Side-chain swaps in a minibinder against DarP

The target is the dual-action ribosomal maturation protein DarP, from Pseudomonadota.

Target sequence: MQNNPENDHKQDDGPSKTQRKKDMHALQEIGEQLVELDQKKLIQFNLPEILIDAINLARPMNKHGARRRQMQYIGKLMRNIDVLPIQEKLDSWQQVSVHQTARLHQLERWRERLLSDEHALTEFAQKYPAADLQHLRLLIRNAQKEKAAEKPPKSFRLLFQELQVIITEV

Starting binder sequence: SLIDEMIEFLEKIEKLKGDEKEDLLDEFLDFLFDKLDDDDISKDDEKAAEEMLDYLFSDVWYPFYKEKAAQ

Backbone model:
Amino acid sequence: MQNNPENDHKQDDGPSKTQRKKDMHALQEIGEQLVELDQKKLIQFNLPEILIDAINLARPMNKHGARRRQMQYIGKLMRNIDVLPIQEKLDSWQQVSVHQTARLHQLERWRERLLSDEHALTEFAQKYPAADLQHLRLLIRNAQKEKAAEKPPKSFRLLFQELQVIITEV
Amino acid sequence: SLIDEMIEFLEKIEKLKGDEKEDLLDEFLDFLFDKLDDDDISKDDEKAAEEMLDYLFSDVWYPFYKEKAAQ
Repeated sequence: MQNNPENDHKQDDGPSKTQRKKDMHALQEIGEQLVELDQKKLIQFNLPEILIDAINLARPMNKHGARRRQMQYIGKLMRNIDVLPIQEKLDSWQQVSVHQTARLHQLERWRERLLSDEHALTEFAQKYPAADLQHLRLLIRNAQKEKAAEKPPKSFRLLFQELQVIITEV
Repeated sequence: SLIDEMIEFLEKIEKLKGDEKEDLLDEFLDFLFDKLDDDDISKDDEKAAEEMLDYLFSDVWYPFYKEKAAQ
């Protein structure tokens, strides 16, 4: 039997040179993300030891030339592993960070509106029916008084915390 | 030939140490990547350049920097 799957691998139908360059660039981008991880996160990927050692060597490199070459080496090492699970994990962590940032901006916008627009609380209550509106009214009133009296913004900060609890529960 | 040029680089690198070795190694790596970027490169030359890159990274570049980091 001379049918070896490896022989089919050598056909001319393989990836173009343009696609191979694009794939190598993608591998280097994954490598850059891995180099930026702390060790606790890095060990979750179960990477080959040679790749872990290469990543660890790259971390202290500050010279652009040497670091560029180390990233090329890391990229070549990654050609021999399945990178899809690695990319999926990195993307999930990035997506959580993006969602957290967007939520922070949403909270800041709601707090600003609640303090400046008398109709905002009604709109908020429609969107978040479980909210403790009496408590929110108290925090809003007290934050406005603190600002007018130039007092420390205690209720202003407490309002943000209350909005965070309400919005995160949904 | 590509093989002759690669042999010349290797012979020069073997005679060097420190920063001069690093500079020539960097020049050699650039040379190989430029050859691999050439759309008209022959299959034999492409294979030879890729095999030289693998050797340089694993046996020359990585050991060189691993030793430097240990100092």

Every structure and every change in binding here comes from prediction, with nothing measured.

The starting binder is the working design, and the first mutant puts tryptophan in place of its Asp26, which makes a salt bridge and a backbone hydrogen bond with the target's Arg69. The mutant is inferior by the score. It has no reliably predicted pose, so its contacts are unknown, but a bulky neutral ring is probably a poor substitute for a carboxylate beside arginine.

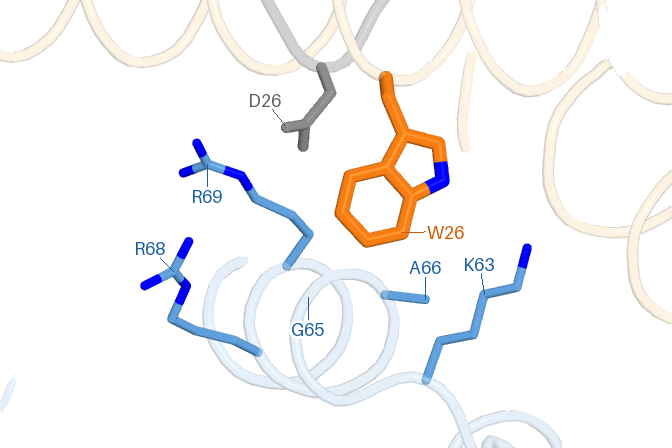
Tryptophan in place of Asp26, near target Arg68 and Arg69, with the old side chain gray, the new one orange and target residues blue. These views use one predicted model apiece and draw its polar contacts as dashes; the text counts only contacts that most of the models share.

Next comes methionine in place of the binder's Phe33, which rests against the target's Gln72. The modelled interaction is essentially unchanged, and the swap is not kept. Methionine also packs against Gln72, suggesting that a ring is unnecessary here. Binder Glu50 loses its salt bridges to target Lys76 and Arg79 at no apparent cost.

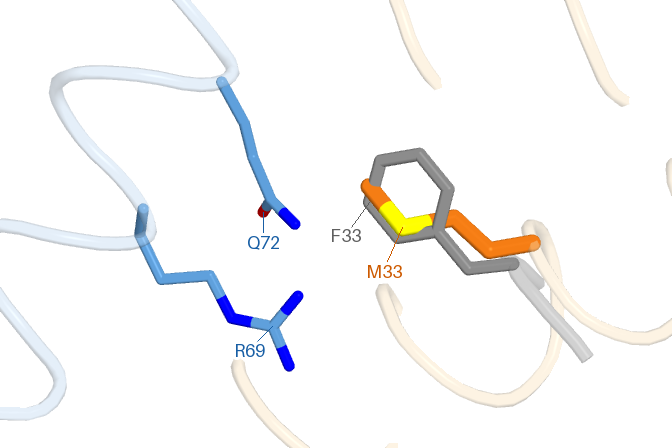
Methionine in place of Phe33, with target Arg69 and Gln72.

One mutant carries arginine in place of both Leu29, which packs against target Arg69, and Tyr65, which lies on target Met61 and Ala66. The modelled interaction gets weaker, and no dependable pose emerges. Both swaps bring positive charge toward an already basic surface, a plausible drawback, though their effects cannot be separated.

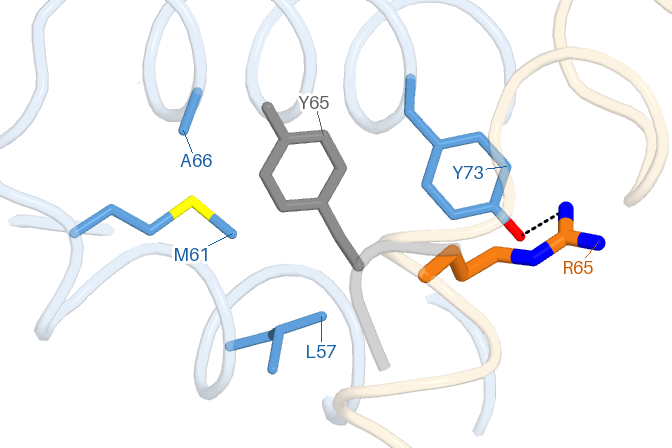
Arginine in place of Tyr65, with target Leu57, Met61, Ala66 and Tyr73.

Proline goes in place of the binder's Asp54, a third-helix residue that forms a salt bridge with target Lys76. By the score, this is inferior to the working design. The pose is uncertain. Proline removes the charge and cannot donate the backbone hydrogen bond a helix needs, so the fold itself may suffer.

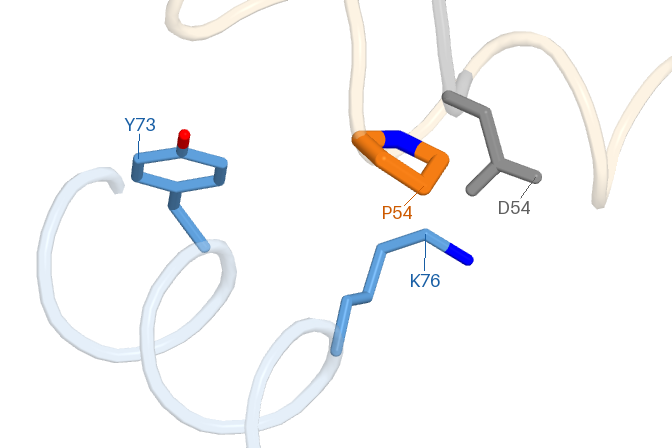
Proline in place of Asp54, laid onto the working design's pose, with target Tyr73 and Lys76.

Isoleucine in place of Leu29, the residue against target Arg69, is paired with leucine in place of Glu50, which bridges to target Lys76 and Arg79. The score puts this mutant about level, and the working design stands. Isoleucine preserves the packing, Leu50 finds no lasting partner, and binder Asp54 trades its salt bridge with Lys76 for packing. Again, those charge pairs look dispensable.

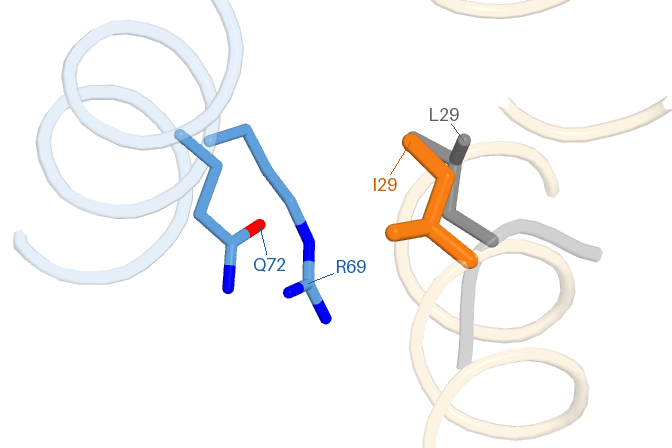
Isoleucine in place of Leu29, with target Arg69 and Gln72.

Another pair is glutamine in place of Glu50, the partner of target Lys76 and Arg79, and arginine in place of Tyr62, which nestles against target Ala54, Leu57 and Tyr73. A weaker modelled interaction results, with no trustworthy pose. Since position 50 has just tolerated losing its charge, the likelier cause is arginine on a hydrophobic patch, although neither swap is tested alone.

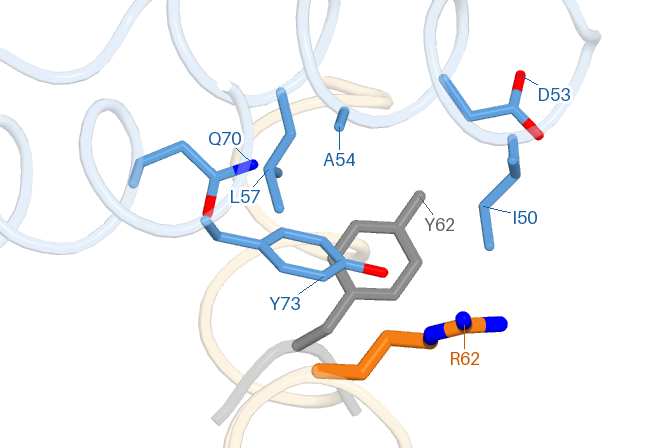
Arginine in place of Tyr62, laid onto the working design's pose, with target Ala54, Leu57 and Tyr73.

The next mutant has proline in place of Leu29 and phenylalanine in place of Tyr65, altering the residues that cover target Arg69 and target Met61 and Ala66, respectively. It proves inferior by the score and cannot be placed with confidence. Phenylalanine removes only a hydroxyl, whereas proline interrupts the second helix, making proline the stronger suspect.

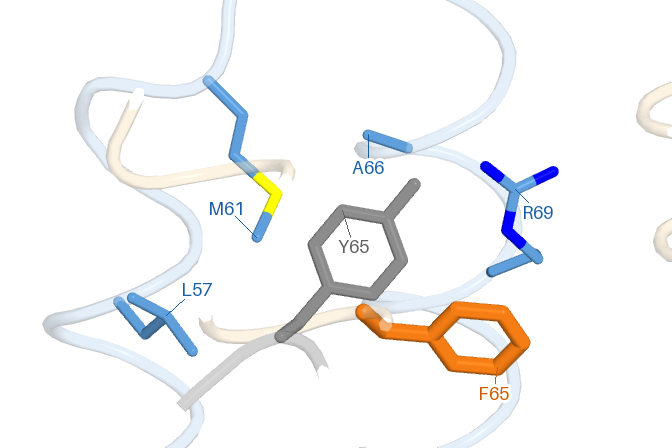
Phenylalanine in place of Tyr65, with target Leu57, Met61, Ala66 and Arg69.

Glutamine in place of Glu22, which only grazes target Ala66, comes with arginine in place of Phe57, which packs against target Gln72, Tyr73 and Lys76. Here the modelled interaction weakens, and the pose is unresolved. Arginine may be repelled by Lys76, but the loss of the acid at binder position 22 could also contribute.

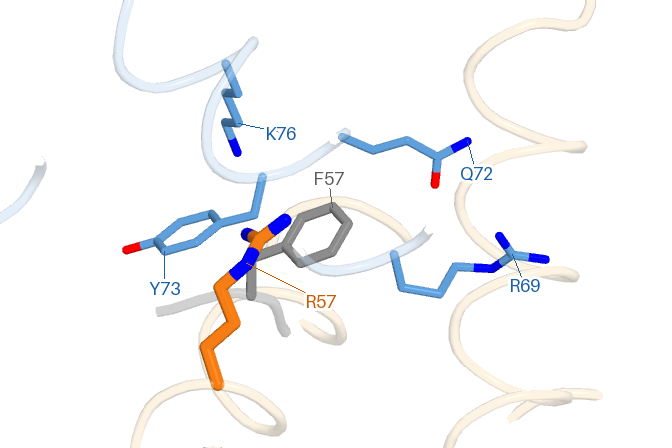
Arginine in place of Phe57, with target Arg69, Gln72, Tyr73 and Lys76.

Leucine in place of Phe57 alters that same contact with target Gln72, Tyr73 and Lys76. This mutant is superior by the score and becomes the working design. The leucine packs against Gln72 and Tyr73. Binder Glu50 switches from Lys76 and Arg79 to target Arg20, binder Asp54 packs against Lys76 instead of bridging to it, and binder Leu36 gains a backbone hydrogen bond with target Lys17. A smaller side chain that stays hydrophobic may let the helices settle more comfortably.

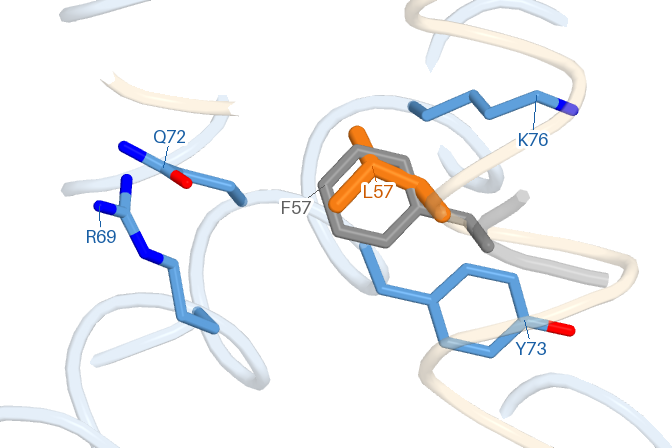
Leucine in place of Phe57, with target Arg69, Gln72, Tyr73 and Lys76.

Glutamine is then tried in place of the binder's Asp30, which forms salt bridges with target Arg68 and Arg69. The modelled interaction gets stronger, and the swap joins Leu57 in the working design. Gln30 hydrogen-bonds to Arg69, while binder Glu22 picks up a salt bridge with target Lys63. The benefit may come from this rearrangement, so a neutral residue can serve well even opposite arginines.

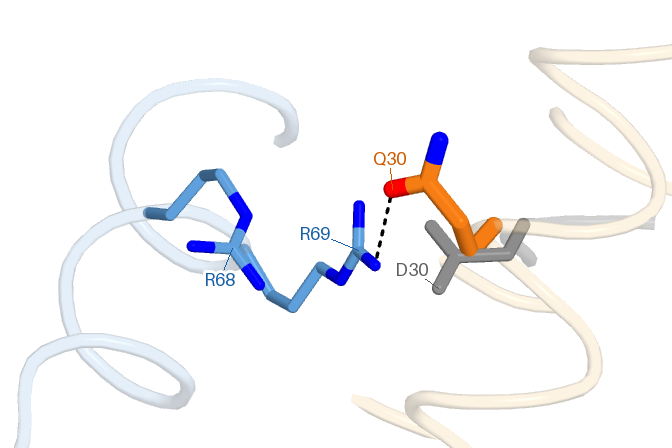
Glutamine in place of Asp30, with target Arg68 and Arg69.

Serine in place of Glu22 changes the binder residue now paired with target Lys63. The score rates the mutant inferior. Ser22 holds no persistent contact with the target, probably because it has neither the charge nor the reach for that lysine.

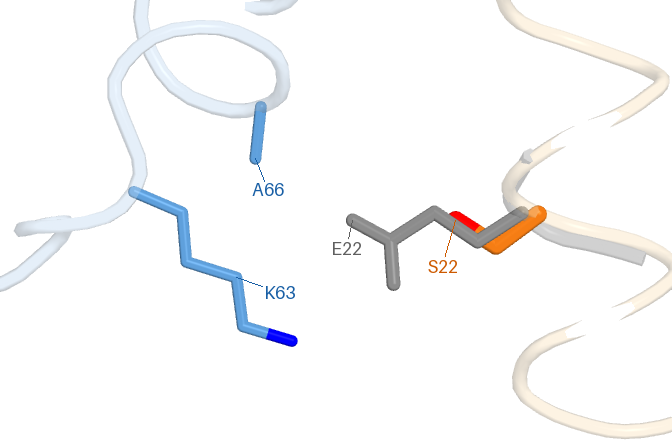
Serine in place of Glu22, with target Lys63 and Ala66.

Aspartate in place of Glu22 keeps the charge facing target Lys63 on a shorter side chain. The modelled interaction becomes much weaker. Asp22 has no stable target contact, and binder Gln30 loses its hydrogen bond to Arg69, although binder Trp61 gains packing against target Met61 and Gln70. Charge alone seems insufficient without glutamate's length, and the lost hydrogen bond may explain why aspartate fares worse than serine.

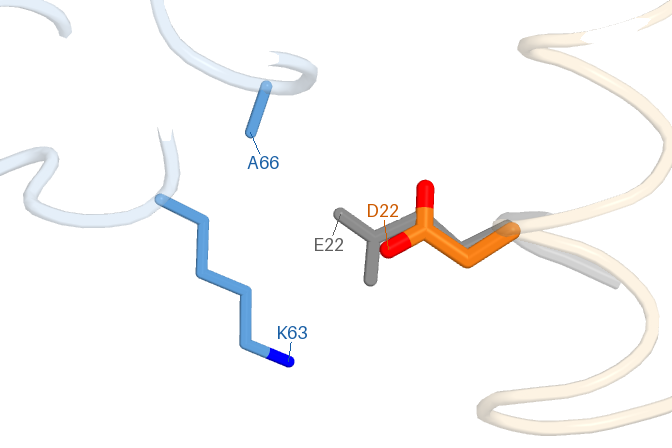
Aspartate in place of Glu22, with target Lys63 and Ala66.

Arginine in place of Glu50, now bridged to target Arg20, is combined with tryptophan in place of Tyr62, which sits on target Ala54, Leu57 and Tyr73. The result is far inferior by the score, with no credible pose. Arg50 could repel Arg20, the larger ring could crowd the hydrophobic patch, or both.

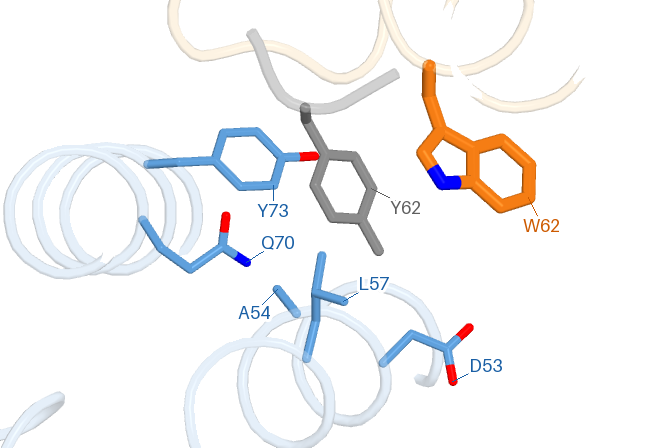
Tryptophan in place of Tyr62, laid onto the working design's pose, with target Ala54, Leu57 and Tyr73.

Leucine goes in place of the binder's Lys66, which just brushes the target's Leu57. This makes the modelled interaction much weaker. The new leucine touches that residue just as lightly, and binder Glu46 gains packing against target Lys17. These contacts do not account for the drop.

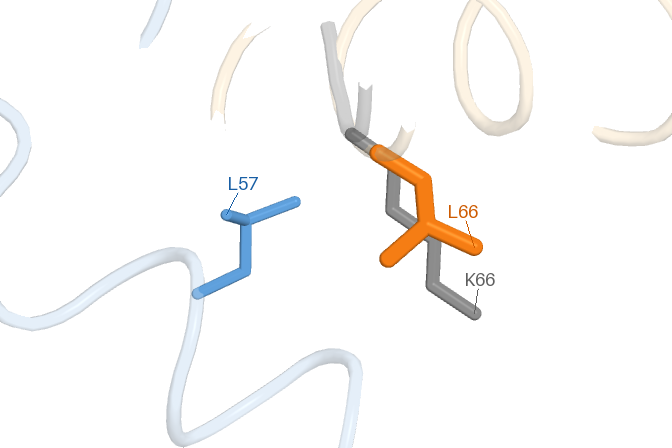
Leucine in place of Lys66, with target Leu57.

Valine in place of Phe33, which packs against target Gln72, comes with threonine in place of Leu53, which has no regular target contact. The mutant is far superior by the score, and both swaps enter the working design. Val33 lightly touches target Arg69 and Gln72, Thr53 grazes Gln72, and binder Trp61 gains packing against target Gln70. Less bulk near Gln72 may allow a better fit, but neither swap can be credited alone.

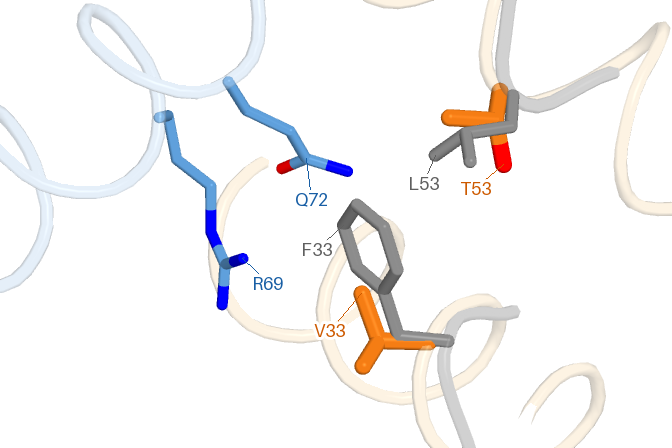
Valine in place of Phe33 and threonine in place of Leu53, with target Arg69 and Gln72.

This mutant is the best overall, carrying Gln30, Val33, Thr53 and Leu57. It is far superior to the start by the score, and its interface is predicted with confidence.

Final binder sequence: SLIDEMIEFLEKIEKLKGDEKEDLLDEFLQFLVDKLDDDDISKDDEKAAEEMTDYLLSDVWYPFYKEKAAQ

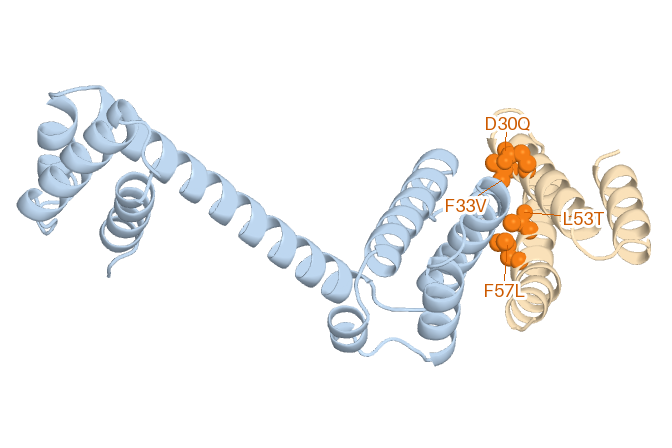
The final complex, with the target pale blue, the binder pale orange and the side chains that differ from the start as orange spheres.

The predictions favor a binder with a hydrophobic face bordered by acids. Binder Trp61 covers target Ala66, Arg69 and Gln70 and hydrogen-bonds to Gln70, though it is never varied. Binder Tyr62 and Tyr65 cover the patch formed by target Ala54, Leu57, Met61, Ala66 and Tyr73. Near target Gln72, modest side chains do best: leucine at binder position 57, and valine at 33 together with threonine at 53. Against target Arg69, the models favor an aliphatic residue at 29 and glutamine at 30.

Among the binder's acids, the clearest predicted preferences are for glutamate at 22, reaching target Lys63, and aspartate at 26, beside target Arg68 and Arg69. In the final model, binder Asp23 also pairs with Lys63, Asp37 with Lys21, Glu46 and Glu50 with Arg20, and Asp54 with Arg79, although the charge at 50 appears optional in the starting design.

The predictions argue against proline within the helices, added arginine facing this basic surface and tryptophan at 26. Replacing binder Tyr62 is also disfavored, on evidence from paired swaps only, and binder Lys66 is best retained despite its slight contact with the target.